Scientist: A loop proline sits amid the strands and acidic residues of this site on a chorismate mutase from Clostridia. How does a minibinder fit around it?

The target is: MRGIRGAISVEKNTRTAILENTSLLLKEMIANNKLSENDIISIFFTATDDLDEVYPAVAARQLGFADIPLLCYQEMKVKDSLEKCIRVLMFVDFDCALQEVKHVYLKKAKKLRPDLLNQENRLDKER

The starting binder, of 65 residues, is: MSETIRIAEARMRYLLDLYRRTGDAGRVSREALASYYRFSRTIKDPKLRRYVLRSAFSVLEEIHQ

Predicted structure:
């Protein structure tokens, strides 16, 4: 069993924005890892405390994941951390001996990949 | 196959009953994940292994509602 990580920022604390961004993130995680529903064991969601209009898990139910356990948690509050952020931990059971899992970071959540952002900053400076 | 499903379902009933009696979500979560993970390692059938692994997380989902 493997864990696939994802994160996305949400522009507004609204039902529509939370669900649309969560759906986008889930679809990208599924597509990038070539998953079927049968590969997915469970999906955990966290949201920062400034996103409280709807559970992100509702987006997964709307995608039709009827037999997949879904859990939502509030993200621990940390000073200066990314605001309006939804995180996903997707538990999968597939044979990945020849394939690495592909984590997905979208919108402002791309900054949660510091080595990628540091690499981009270094290349920009060297130009 | 029938034996594996029987074991998984009996354990789910035990863990949910333990939660109803104690309210101890942390203990029930630890016991669910530990026991189902250990059991799933012996299962080669992908459908049956998926059922067992999902059962553990279904316990967690139930106690968080």
């Amino acid at each position: 069993m493997r864990g696939i990580r994802g994160a996305i920022s949400v522009e507004k604390n609204t039902r529509t924005a939370i669900l649309e961004n969560t759906s986008l993130l889930l679809k990208e995680m599924i597509a990038n890892n070539k998953l079927s529903e049968n590969d997915i064991i469970s999906i955990f969601f966290t949201a920062t405390d400034d996103l409280d209009e709807v559970y992100p898990a509702v987006a997964a139910r709307q995608l039709g994941f009827a037999d997949i356990p879904l859990l939502c948690y509030q993200e621990m509050k940390v000073k200066d951390s990314l605001e309006k952020c939804i995180r996903v931990l997707m538990f999968v059971d597939f044979d990945c001996a020849l394939q690495e899992v592909k984590h997905v970071y979208l919108k402002k959540a791309k900054k949660l990949r510091p080595d990628l952002l540091n690499q981009e900053n270094r290349l920009d400076k060297e130009r | 196959m029938s034996e594996t499903i029987r074991i998984a379902e009996a354990r789910m009933r035990y863990l949910l009953d333990l939660y109803r009696r104690t309210g101890d979500a942390g203990r029930v979560s630890r016991e669910a994940l530990a026991s189902y993970y250990r059991f799933s390692r012996t299962i080669k059938d992908p459908k049956l292994r998926r059922y067992v692994l999902r059962s553990a997380f279904s316990v967690l989902e139930e106690i968080h509602q």

Colleague: All structures and binding effects here are computed predictions, with no experimental measurements behind them. The binder's third helix lies across that proline, target P69. Binder F57 rests on a largely hydrophobic patch, R49, R50, L53 and R54 gather around target I41 and D93, and binder E61 and H64 follow the target strand from L70 to Y73.

Scientist: The first round makes binder changes R50->Y, R54->Y, E61->Y and H64->M. What do they replace?

Colleague: R50 touches target N38 and I41, while R54 hydrogen-bonds to the target backbone at E37 and I40. E61 bonds to the backbone of target L70, and H64 to target Y73. The variant is predicted to bind far worse. It has no reliable placement, perhaps because so many polar contacts go at once.

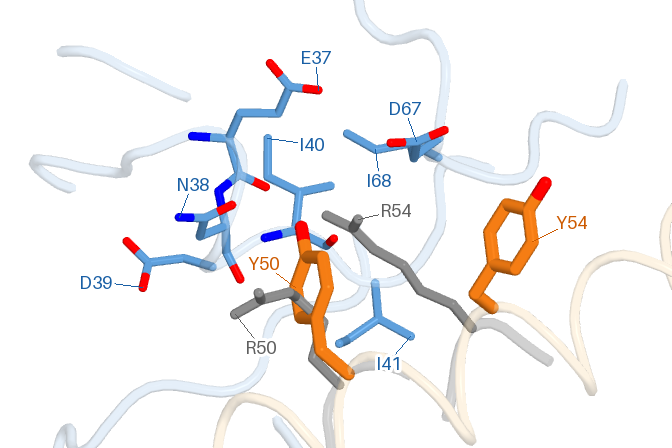
R54->Y and R50->Y overlaid on the parent's pose, with old side chains gray, new ones orange, and target residues including E37, N38 and I41 blue. These views use one predicted model apiece and draw its polar contacts as dashes; the text goes by what most predictions agree on, which may be fewer bonds.

Scientist: What about R54->Q alone?

Colleague: Besides its backbone bonds, R54 leans on target I41 and P69. The change is predicted to diminish binding sharply, leaving no dependable pose. In this sequence, arginine's reach or charge seems important beside the acidic target surface.

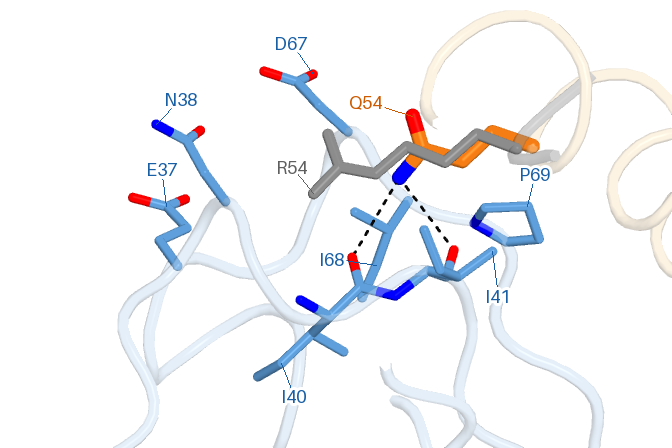
R54->Q near target E37, I40, I41 and P69.

Scientist: And R54->Q together with E61->R?

Colleague: That alters both backbone-binding residues, including the glutamate lying against target P69 and L70. The pair underperforms badly in silico. With no settled pose to inspect, I can only say that an arginine at binder position 61 does not make up for losing R54 here.

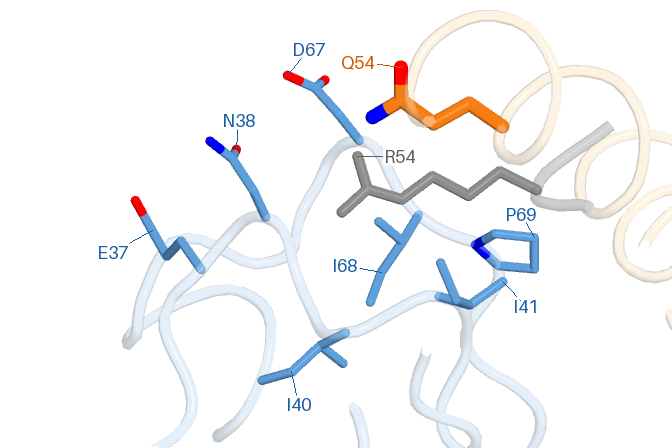
R54->Q, from the paired change, near target E37, I40 and P69.

Scientist: Suppose we make R50->L, F57->L, S58->Y and E61->M.

Colleague: F57 spans target M1, I41, S42, F44, P69 and F91, whereas S58 only grazes P69. R50 and E61 flank them, at target N38 and L70. The modelled interface deteriorates severely, and the binder's position becomes uncertain. Leucine may underfill the central patch, but no single change can be blamed.

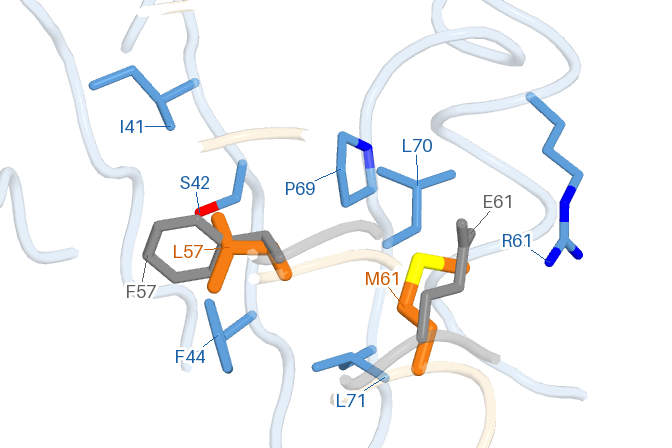
F57->L and E61->M near target I41, F44, P69 and L70.

Scientist: What does E61->G do on its own?

Colleague: It removes the side chain that meets target P69 and the L70 backbone, and is predicted to diminish binding. Glycine merely brushes target L71, and binder H64 loses its packing there. Position 61 probably needs length to hold this end of the helix against the strand.

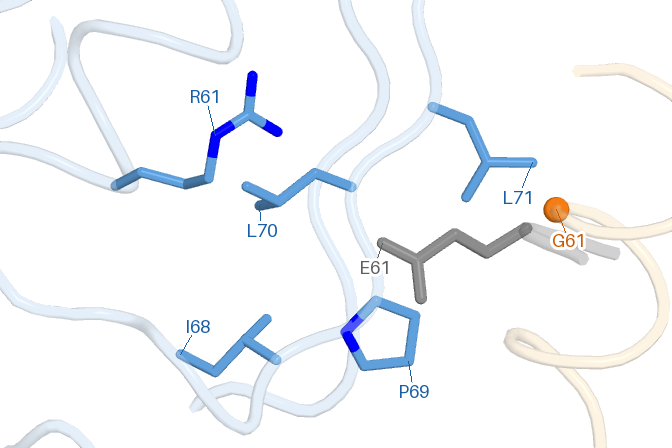
E61->G near target P69, L70 and L71.

Scientist: How does P46->K fare?

Colleague: P46, early in the binder's third helix, has no consistent target contact. The variant is predicted to bind better. Lysine forms salt bridges with target D39 and D95, and binder R54 gains contact with target D67. A positive charge likely suits these previously unused acidic partners. K46 joins the parent sequence, the running best on which changes are made.

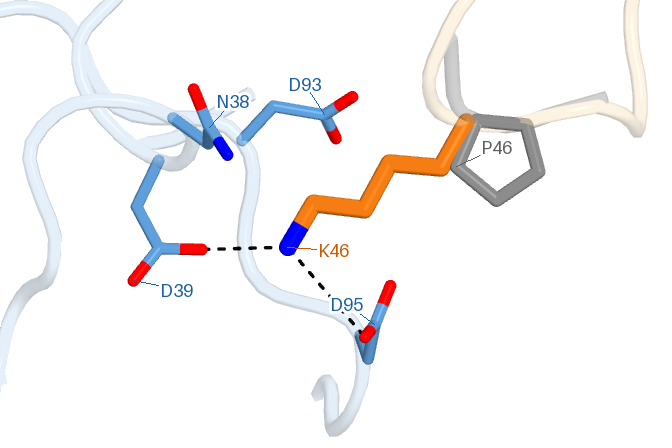
P46->K near target N38, D39, D93 and D95.

Scientist: On that parent, what about T42->S and S58->W?

Colleague: T42, in the second helix, makes no lasting contact, and S58 hardly reaches target P69. Together the changes are predicted to boost binding. Tryptophan lies against P69 and hydrogen-bonds to the backbone of target D67, though R54 loses its contact there. Binder S42 remains uninvolved. Aromatic rings pack well on proline, so W58 is the likelier contributor, although it is not tested alone. Both are carried forward.

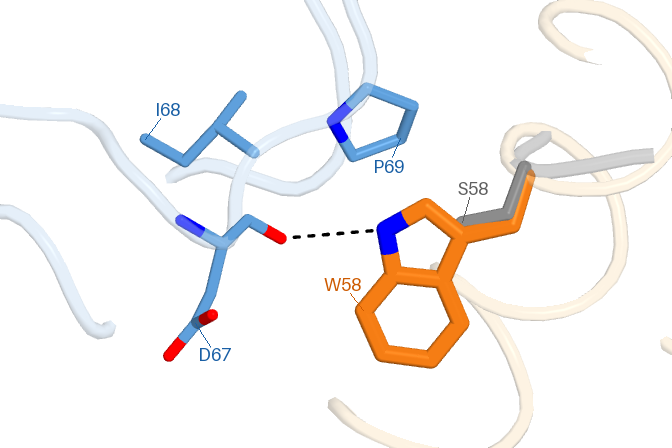
S58->W near target D67, I68 and P69.

Scientist: The next round combines R50->L, R54->F, F57->Y and L60->F.

Colleague: The two arginines cover the target's E37 to I41 stretch, F57 fills the central patch, and L60 skims target F44 and L71. This combination is predicted to bind much worse. No trustworthy pose emerges. Lost hydrogen bonds or crowding by the new rings could each be responsible.

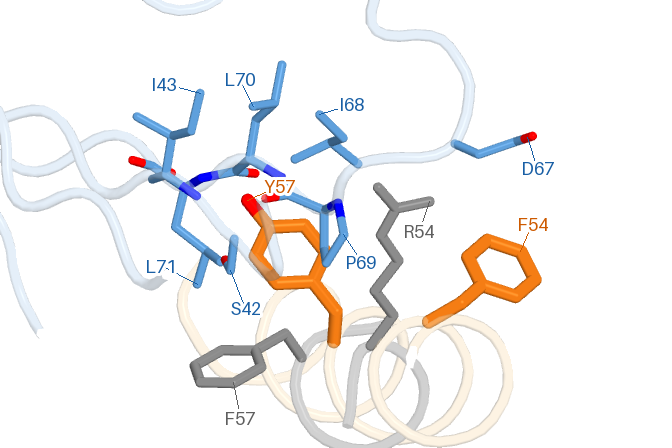
F57->Y and R54->F overlaid on the parent's pose, near target S42, D67 and P69.

Scientist: What happens with F57->H and E61->F?

Colleague: F57 reaches target F44 within its patch. Binder E61, in this parent, forms a salt bridge with target R61 as well as its L70 bond. The modelled interface deteriorates greatly. Histidine hydrogen-bonds to target S42 but loses F44. The new phenylalanine packs along target S42 and P69 to L71, without glutamate's polar links. Binder W58 also loses its backbone bond, and H64 its packing. A few contacts appear elsewhere, but apparently cannot offset a more polar center and the missing bonds.

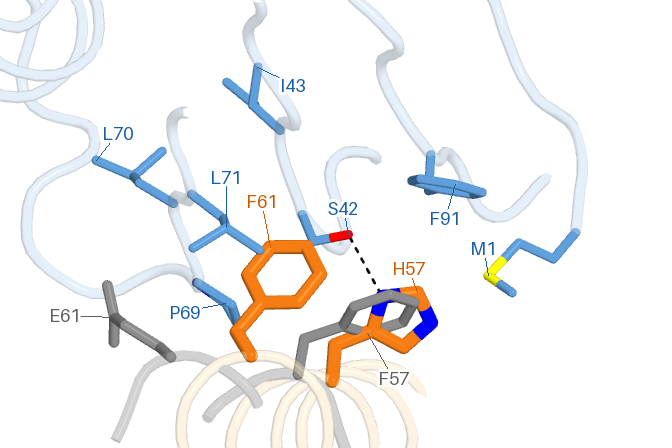
F57->H and E61->F near target S42, P69, L70 and F91.

Scientist: And R54->Q again, now that the parent carries S42, K46 and W58?

Colleague: R54 still bonds to the backbone of target E37 and I40. The variant underperforms in silico, though less severely than before. This time it keeps a pose, with glutamine bonding to the backbone of target I41 and binder R50 taking over at target I40. However, W58 loses its backbone bond and E61 its salt bridge. The parent's added contacts may make R54 less critical.

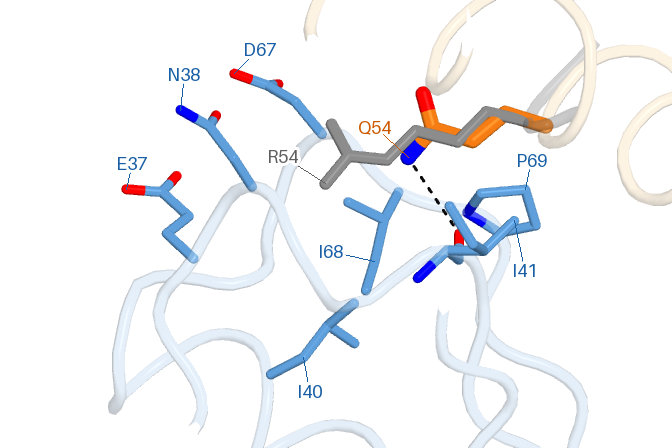
R54->Q near target E37, I40, I41 and D67.

Scientist: How about R49->F with R54->M?

Colleague: R49 pairs with target D93 and D95, and R54 supplies its backbone bonds. These changes are predicted to diminish binding greatly. The binder cannot be placed with confidence, plausibly because nonpolar side chains offer little to carboxylates and backbone carbonyls.

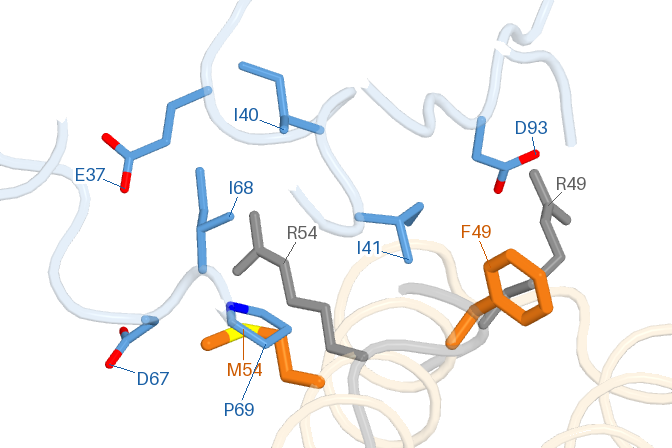
R54->M and R49->F overlaid on the parent's pose, near target E37, I40 and D93.

Scientist: What does E61->D give?

Colleague: E61 contacts target R61, P69 and the L70 backbone, and aspartate has the same charge with one less methylene. It is predicted to bind far worse. Aspartate touches only target L71, while W58's backbone bond and H64's packing disappear. As with glycine, reach seems to be the problem, and keeping the charge is not enough.

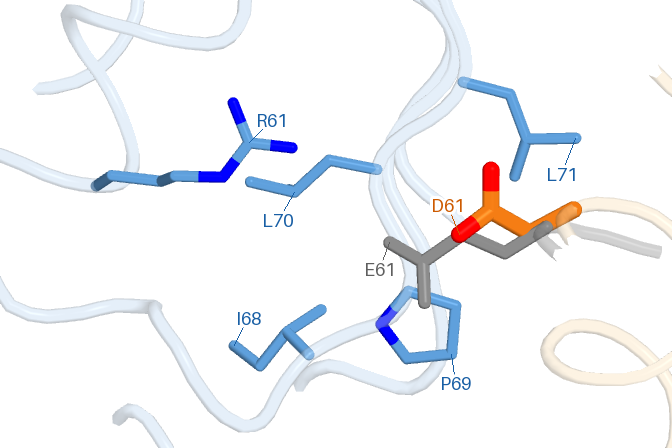
E61->D near target R61, P69, L70 and L71.

Scientist: Consider R49->M and L53->F.

Colleague: R49 bridges to the target's aspartates, and L53 nestles against target I41 and D93. The pair underperforms heavily in silico, with no convincing bound arrangement. Lost charge pairing, an oversized ring or both might explain it.

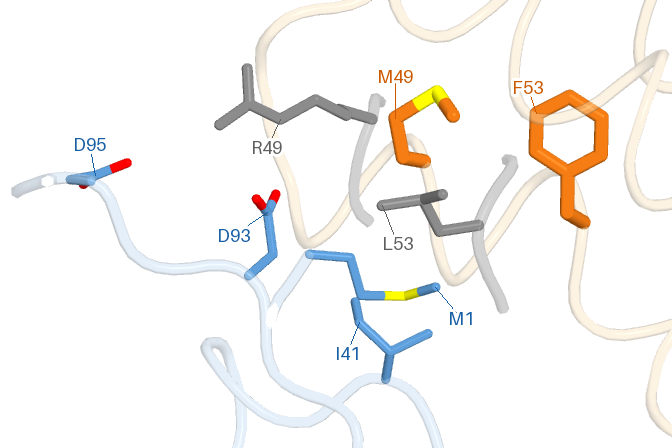
L53->F and R49->M near target M1, I41, D93 and D95.

Scientist: And R54->D with L60->I?

Colleague: R54 engages the target backbone at E37 and I40, while L60 has only glancing contact with target F44 and L71. The modelled interface deteriorates drastically, and no pose is reliable. Aspartate cannot donate hydrogen bonds to carbonyls and may be repelled by target E37 and D67, though the isoleucine's share is unknown.

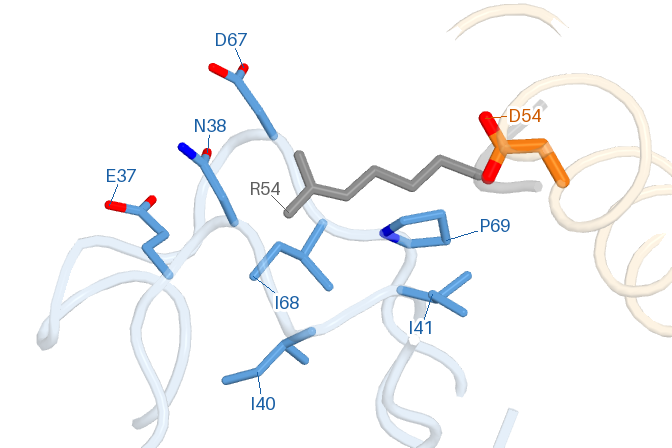
R54->D near target E37, I40, I41 and D67.

Scientist: What about R50->H by itself?

Colleague: R50 rests against target N38 and I41. The variant is predicted to bind much worse. Yet histidine keeps the I41 contact and gains hydrogen bonds to target N38 and D93, so the contacts do not explain the result. Losing positive charge near an acidic surface is one possibility.

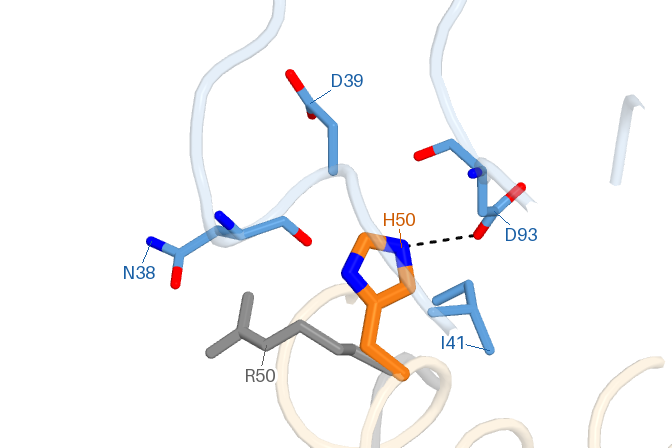
R50->H near target N38, D39, I41 and D93.

Scientist: Another round makes E3->R, K47->E, R54->Q and E61->R. What follows?

Colleague: Binder E3, in the first helix, and K47 have no regular target partners. R54 bonds to target E37 and I40, and E61 to target R61 and L70. This set outperforms the parent sequence in silico, and all of it is kept. Q54 bonds to the backbone of target I41, and R50 to that of target I40. Binder R61 preserves the L70 bond and packs against target L71, despite the like charge of target R61 nearby. W58 trades its backbone bond for contact with target I68, and H64 trades target L71 for a bond to Y73.

Binder R3 stays out of contact, and E47 just brushes target N38. Since R54->Q with E61->R does so poorly in the starting sequence, the surrounding changes evidently matter, but the contacts do not single out a cause.

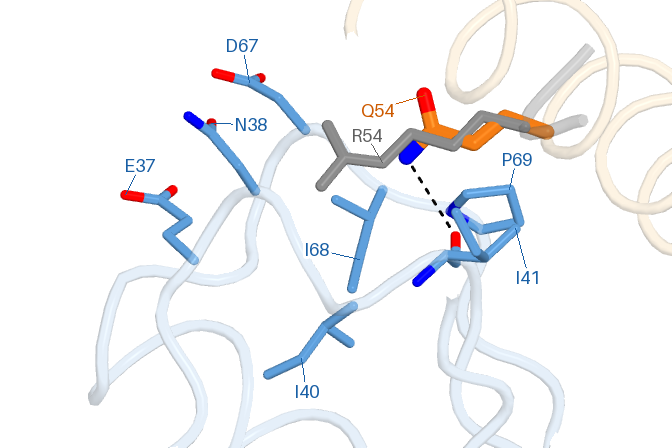
R54->Q, from the combined change, near target I40, I41 and P69.

Scientist: Which design is best overall?

Colleague: That one, which is predicted to bind far better than the start, with a confidently modelled interface. It carries E3->R, T42->S, P46->K, K47->E, R54->Q, S58->W and E61->R.

Its sequence is: MSRTIRIAEARMRYLLDLYRRTGDAGRVSREALASYYRFSRSIKDKELRRYVLQSAFWVLREIHQ

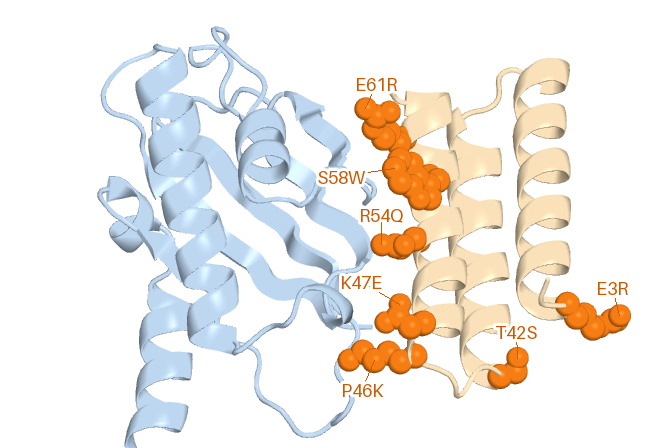
The whole final complex, with the target pale blue, the binder pale orange, and side chains that differ from the start as orange spheres.

Scientist: So what does this target want from a binder?

Colleague: The predictions favor a helix with a hydrophobic center: binder L53 against target I41, F57 on the patch around target F44 and F91, and W58 over the target's D67 to P69 loop. They favor positive side chains at binder positions 46, 49 and 50, near target N38, D39, D93 and D95. Binder positions 54 and 61 suit long polar side chains that reach the target backbone, with H64 bonding to target Y73 further along. Arginine at 54 with glutamate at 61 serves, while glutamine with arginine comes out ahead only alongside other changes.

The predictions argue against shortening position 61, putting histidine at 50, and combinations that replace F57 or exchange the interface arginines for nonpolar or acidic residues.